Q: The target is an archaeal NusA-like transcription termination signal-binding factor.

Target sequence: MMEKQKTVYDLELIKIINLFENITKARVKDAFYMKEVLTFIVFEGDMFKALGKNLVNLHRIEELLKKKVKIVEFNNDLVKFTANLIFPYKVKSITVEDKIVTIIDDDTKTKGLIIGAKAQNLRQYESVVKKYFDIEEIKVV

Starting minibinder: DKYWEPFAQYRKDGKAILGLRWGYHYLLLVFDESVSDDKIQELALDIDEKELKTVEEVKELVKKHGLELLSIEEFKFKKN

Predicted structure:
Amino acid sequence: MMEKQKTVYDLELIKIINLFENITKARVKDAFYMKEVLTFIVFEGDMFKALGKNLVNLHRIEELLKKKVKIVEFNNDLVKFTANLIFPYKVKSITVEDKIVTIIDDDTKTKGLIIGAKAQNLRQYESVVKKYFDIEEIKVV
Amino acid sequence: DKYWEPFAQYRKDGKAILGLRWGYHYLLLVFDESVSDDKIQELALDIDEKELKTVEEVKELVKKHGLELLSIEEFKFKKN
Repeated sequence: MMEKQKTVYDLELIKIINLFENITKARVKDAFYMKEVLTFIVFEGDMFKALGKNLVNLHRIEELLKKKVKIVEFNNDLVKFTANLIFPYKVKSITVEDKIVTIIDDDTKTKGLIIGAKAQNLRQYESVVKKYFDIEEIKVV
Repeated sequence: DKYWEPFAQYRKDGKAILGLRWGYHYLLLVFDESVSDDKIQELALDIDEKELKTVEEVKELVKKHGLELLSIEEFKFKKN
């Protein structure tokens, strides 16, 4: 059942998730680091709670953690969730066929940023998406 | 941290919102719900590429994309 174990149990992350939920009252679906950026996935509809009115929750969290955070809103639509996860990178299209998610774009720099060094970012996107959707792979073309 | 960059895109209370940050300075660009996510994402990518340094430059680019702001909200926090 719990297959996302690449990052393994990080007790610091568990404590950080609890802090986030206590401050924001948003429900955290997942959390991970990507290239030193602490990323929270919150349930659909909880983005405003997470940021807070006048961004007070975002500011408080970043002050307490002494690092920038990224907040991603979950969506039950695989394509829309993938788009949210890679924000702010806009790509030409995202398609799904035979359990393969294909991110399509013409800009080499954008594709490189999505993939990351040694495909590190792409593998993490795959790992996160696989928790919630029945997919085999995410490709960038 | 030298110019406005997108950090969030979401919807709330019948409005579409694009968040920009520059260090500890933030802008929330508020659009009507009828503005599509694709149009906001096009704007966000363009903002990310143009290295804009003023609110006026952001407003001008929004207008160039054919979009109308319902409001713009600015927040500044001190670095600790």

A: All structures and binding outcomes here are computed, not measured.

Q: I'm tempted to drop the binder change L18I. Would I miss a better binder?

A: No, predicted binding falls sharply. Leu18, on the binder's second strand, only grazes target Phe87, yet with isoleucine the model cannot place the binder confidently. That light contact hardly explains the loss; branching nearer the backbone may disturb local packing.

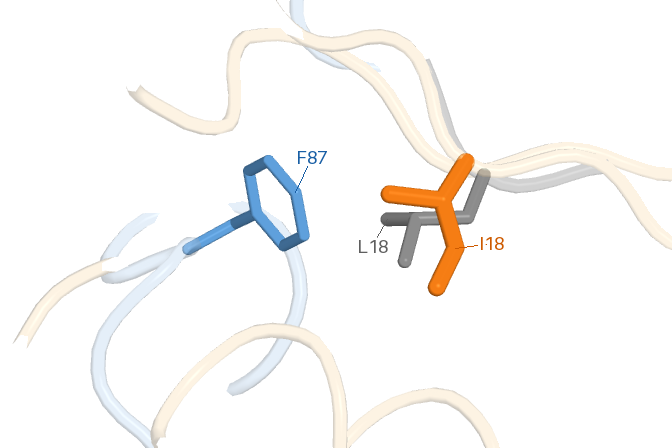
L18I beside target Phe87, with the old side chain gray, the new one orange and target residues blue. Throughout, dashed lines are the polar contacts of just the one model drawn; the description keeps to bonds found in a majority of the models.

Q: What do L28I and F75D do together?

A: They greatly weaken predicted binding. Binder Leu28 in strand three and Phe75 in strand four both rest on target Leu55, with Phe75 also touching Asn54. The variant has no reliable pose. Aspartate seems ill suited to a leucine surface, but either change could be responsible.

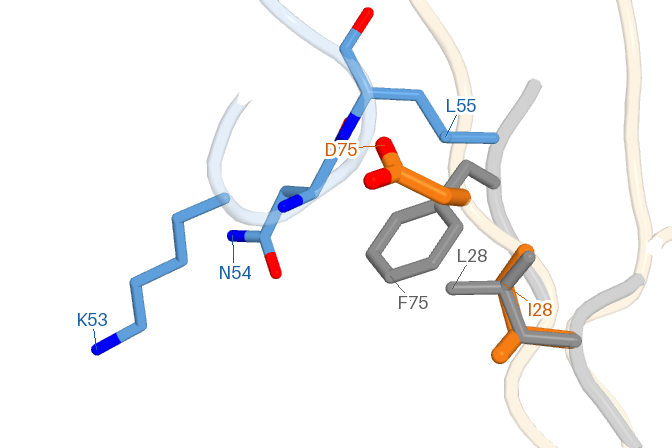
L28I and F75D laid onto the parent's pose, near target Lys53, Asn54 and Leu55.

Q: Does D38N outperform the parent sequence?

A: No, predicted binding is on par, so the parent stays. In the binder's first helix, aspartate and asparagine alike just brush target Lys90, suggesting this charge matters little.

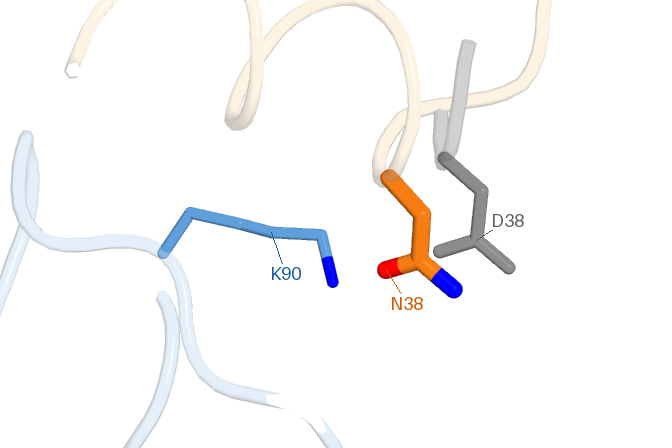
D38N beside target Lys90.

Q: Would skipping P6L cost me a better binder?

A: No, modelled binding declines. Pro6, in the binder's first strand, lies against target Phe87 and Pro88, whereas leucine leaves the pose uncertain. Proline's compact, rigid ring probably fits those rings better.

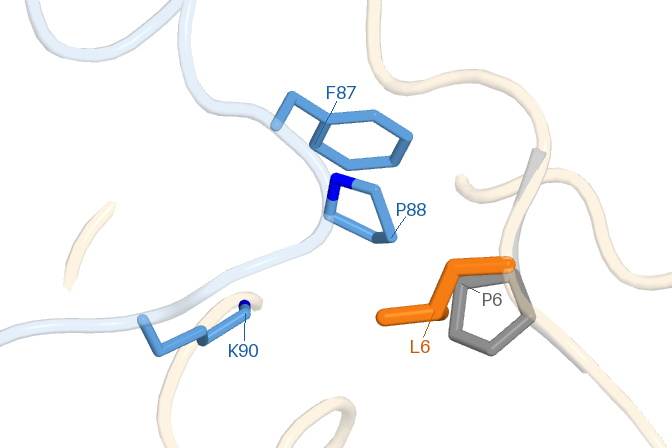
P6L near target Phe87, Pro88 and Lys90.

Q: What does K12M do to binding?

A: Predicted binding holds steady, and the change is not kept. Both side chains reach from the binder's first strand to target Phe48, so the contact probably needs only a nonpolar stretch, which lysine's stem already supplies.

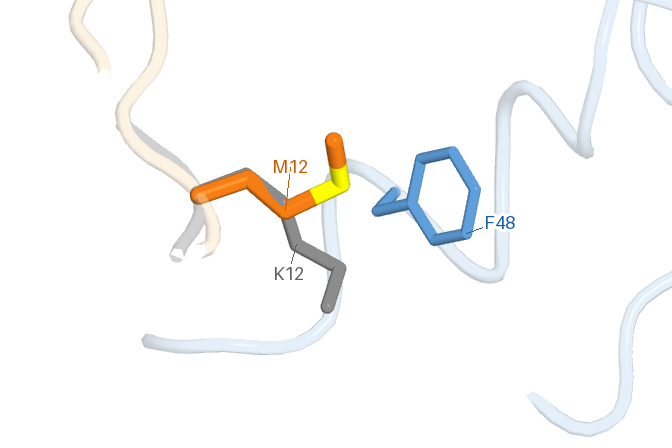
K12M beside target Phe48.

Q: Is it correct that E42R with F75R beats the parent sequence?

A: No, it is predicted to underperform. Binder Glu42, in the first helix, leans on target Lys90, while arginine there finds no stable partner, perhaps through charge repulsion. Arg75 keeps target Asn54 but loses Leu55. Binder Tyr10 picks up target Phe48, evidently too little to compensate.

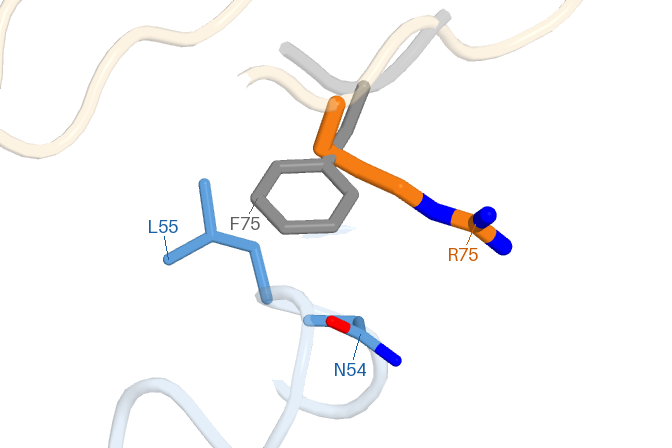
F75R near target Asn54 and Leu55.

Q: If I set aside F75H with F77G, am I missing an improvement?

A: No, expected binding drops steeply, and no dependable pose emerges. Binder Phe75 and the loop residue Phe77 cover target Asn54, Leu55 and His59. A more polar ring and a glycine remove much nonpolar surface, though their effects cannot be separated.

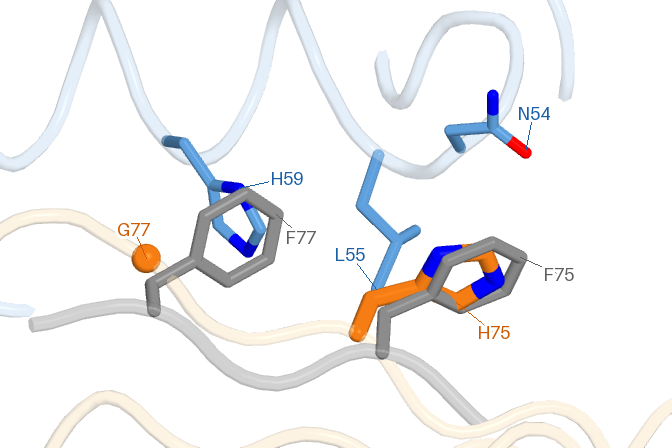
F75H and F77G near target Asn54, Leu55 and His59.

Q: How does D48H affect binding?

A: It greatly strengthens predicted binding, and this variant becomes the parent sequence. Asp48, in the binder's first helix, has no lasting target contact, but histidine settles against target Pro88 and Tyr89. A larger, mostly neutral side chain likely suits those rings better than a short acid. Binder Leu45 also gains target Tyr89, Asp38 closes on Lys90, and Tyr10 meets Phe48.

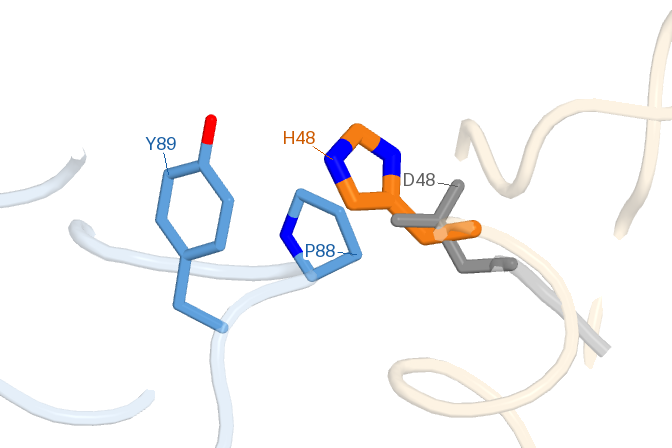
D48H beside target Pro88 and Tyr89.

Q: Does F7V with L18K outperform this parent?

A: No, it is predicted to do far worse, without a trustworthy pose. Binder Phe7, in strand one, spans target Leu51, Leu55 and Leu58, and Leu18 now sits against Phe87. Valine may be too short, and lysine brings charge to a nonpolar contact; either could be at fault.

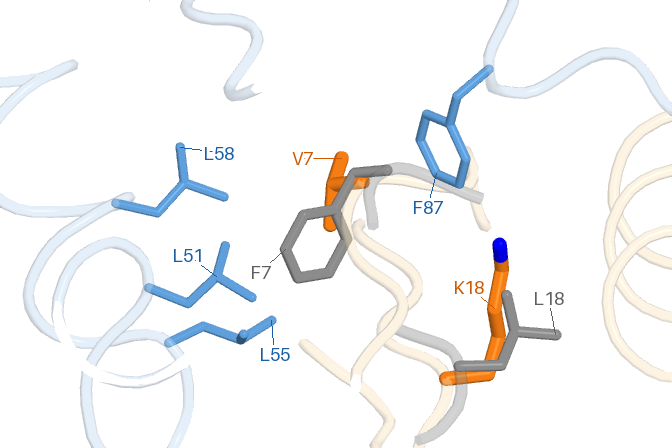
F7V and L18K near target Leu51, Leu55, Leu58 and Phe87.

Q: I'm inclined to leave out F77T. Would I lose a better binder?

A: No, computed binding declines heavily. Binder Phe77 covers target Leu55, Val56 and His59, and with threonine the placement becomes uncertain. Like the earlier glycine, this small side chain presumably cannot cover the patch.

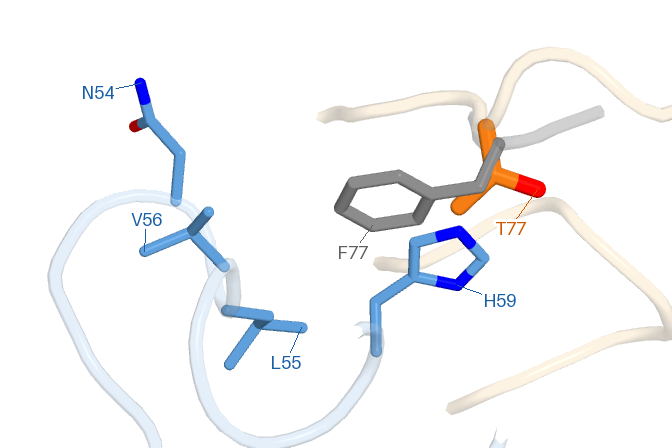
F77T near target Asn54, Leu55, Val56 and His59.

Q: What happens with Q41H and H48N?

A: Predicted binding weakens greatly. In the binder's first helix, His41 keeps glutamine's contact with target Lys90, adds Phe87 and hydrogen-bonds to the Tyr89 backbone. Asn48 keeps target Pro88 but loses Tyr89. That loss may outweigh the gains, although this step doesn't isolate it.

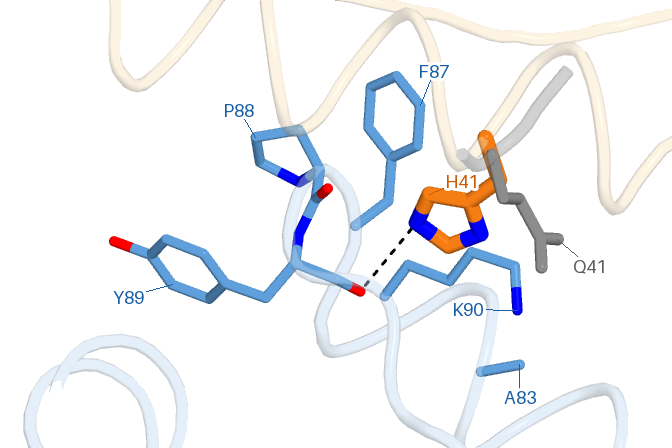
Q41H near target Ala83, Phe87, Pro88, Tyr89 and Lys90.

Q: Is L18K with A44W better than the parent sequence?

A: No, it is predicted to be much worse, with no convincing pose. Binder Leu18 contacts target Phe87, while Ala44, in the first helix, skims Phe87 and Pro88. Tryptophan may crowd that space, but the lysine could also explain the result.

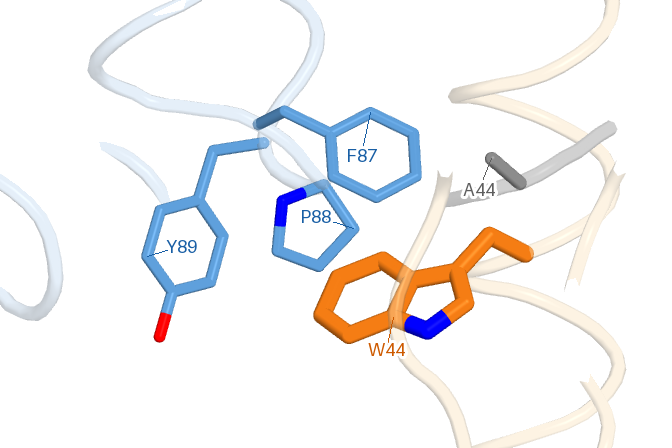
A44W laid onto the parent's pose, near target Phe87, Pro88 and Tyr89.

Q: Would dropping Q41R with H48L mean missing a better binder?

A: Yes, predicted binding improves, and both changes enter the parent sequence. Binder Arg41 retains target Lys90, reaches Ala83 and hydrogen-bonds to Asn84. Leu48 gives up target Pro88 but holds Tyr89, which histidine also reaches and aspartate and asparagine miss. Arginine's reach and leucine's nonpolar surface are both plausible contributors.

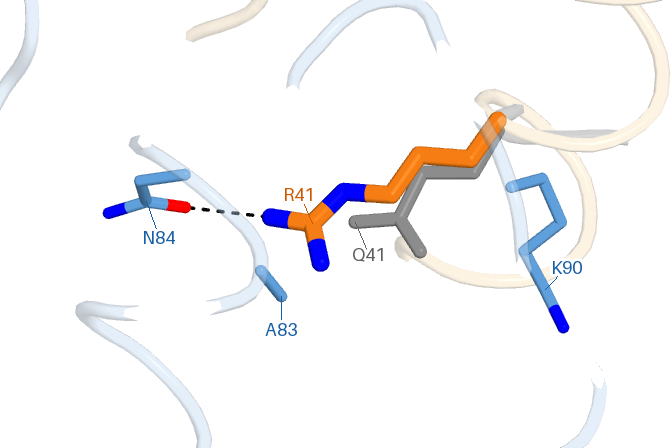
Q41R near target Ala83, Asn84 and Lys90.

Q: What does Y26V do?

A: It severely weakens modelled binding. Tyr26, in the binder's third strand, lies across target Leu55 and Leu58, and valine yields no reliable pose. It probably lacks the length to cover both leucines.

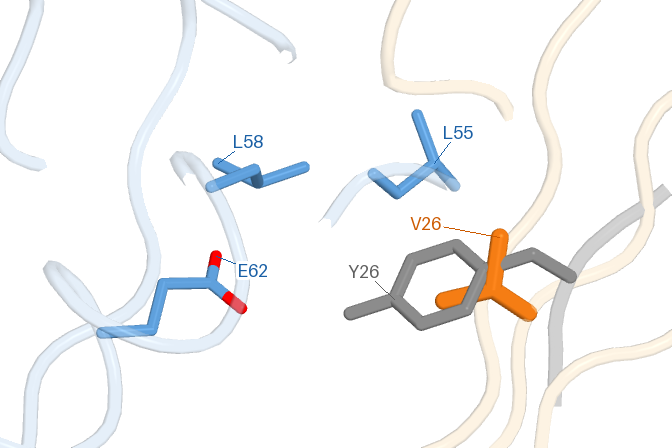
Y26V near target Leu55, Leu58 and Glu62.

Q: Does A44K outperform the parent sequence?

A: No, it falls far short in the prediction, and its pose is uncertain. Binder Ala44 only lightly touches target Phe87 and Pro88. With both lysine and tryptophan faring badly, the likely reason is lack of room.

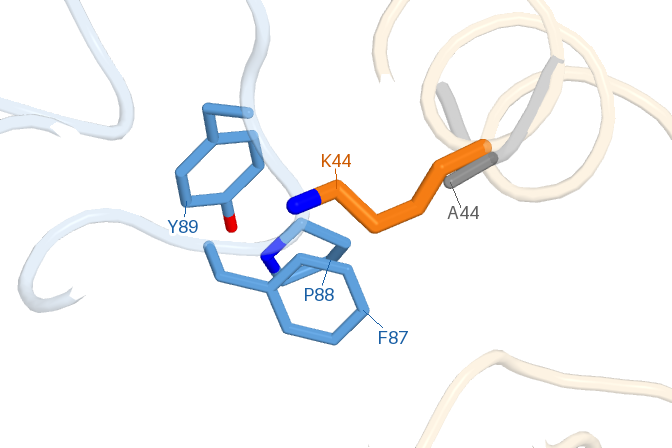
A44K laid onto the parent's pose, near target Phe87, Pro88 and Tyr89.

Q: If I pass over Y10F, do I miss an improvement?

A: Yes, it is predicted to bind better and becomes the parent sequence. In the binder's first strand, phenylalanine keeps tyrosine's contacts with target Met47 and Leu51 but loses Phe48. Shedding the hydroxyl may suit this nonpolar patch and let the strand resettle: binder Glu5 meets target Lys68, Ala8 meets Met47, and Phe7 forms a backbone-to-backbone hydrogen bond with Ile71. In exchange, Phe7 leaves target Leu55, and Arg41 loses its packing on Ala83 and its bond to Asn84.

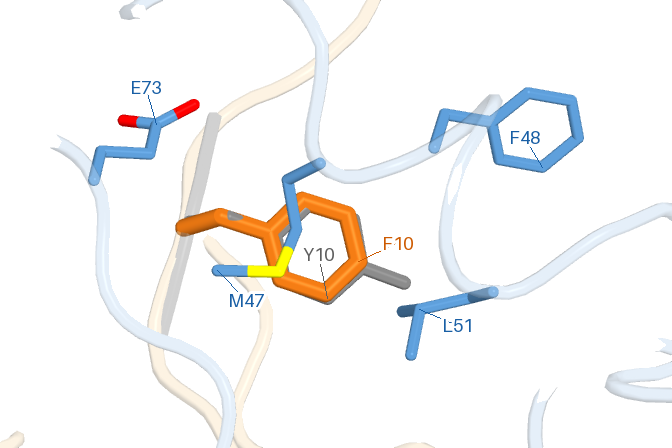
Y10F near target Met47, Phe48, Leu51 and Glu73.

Q: What do E5N and F75Y do to binding?

A: They weaken it greatly in the prediction. Glu5, in the binder's first strand, forms a salt bridge with target Lys68, while neutral asparagine makes no stable contact. Tyr75 still touches target Asn54 and Leu55 and adds a hydrogen bond to Asn54. Binder Asn80 gains target Glu63, and Tyr26 stops packing against Glu62. The lost salt bridge is a reasonable suspect, but the hydroxyl may share the blame.

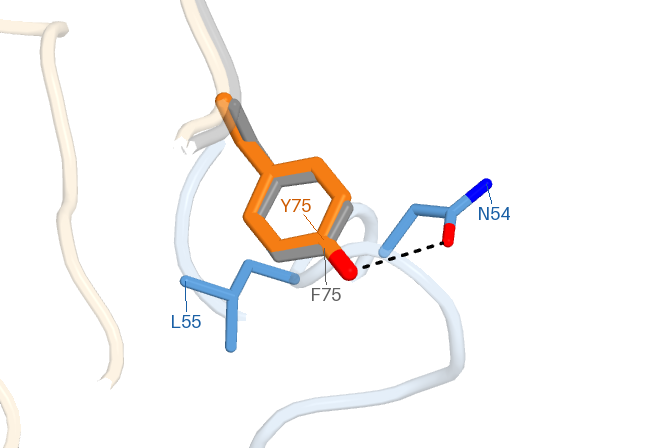
F75Y beside target Asn54 and Leu55.

Q: Which design comes out best?

A: The one carrying Y10F, Q41R and D48L. It is predicted to bind far better than the starting design, with a confidently modelled interface.

Final sequence: DKYWEPFAQFRKDGKAILGLRWGYHYLLLVFDESVSDDKIRELALDILEKELKTVEEVKELVKKHGLELLSIEEFKFKKN

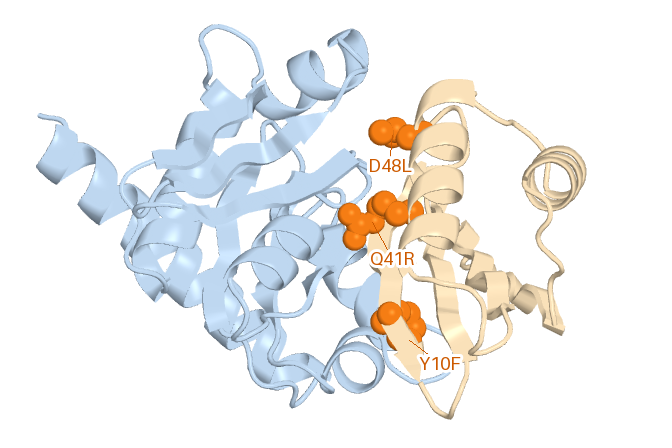
The final complex, with the target pale blue, the binder pale orange and side chains that differ from the start as orange spheres.

Q: What does this target want from a binder?

A: The predictions favor large nonpolar side chains over the target's helical patch of Met47, Leu51, Leu55, Val56 and Leu58. Binder Phe7, Phe10, Tyr26, Leu28, Phe75 and Phe77 supply them, with single changes supporting 10, 26 and 77 most directly.

Along the target loop from Phe87 to Lys90, they favor a close fit: binder Pro6, Leu18, a small Ala44, and leucine or histidine at 48 to reach target Tyr89. Binder Arg41, introduced alongside Leu48, ends up hydrogen-bonding to the backbone of target Ala83 and Tyr89.

Salt bridges join binder Glu5, Arg21 and Asp37 to target Lys68, Glu62 and Lys80, respectively, though none is tested alone. Binder positions 12 and 38 tolerate the changes tried. The predictions argue against shrinking the binder's aromatics, replacing Pro6 or Leu18, enlarging Ala44, or leaving a short polar side chain at 48.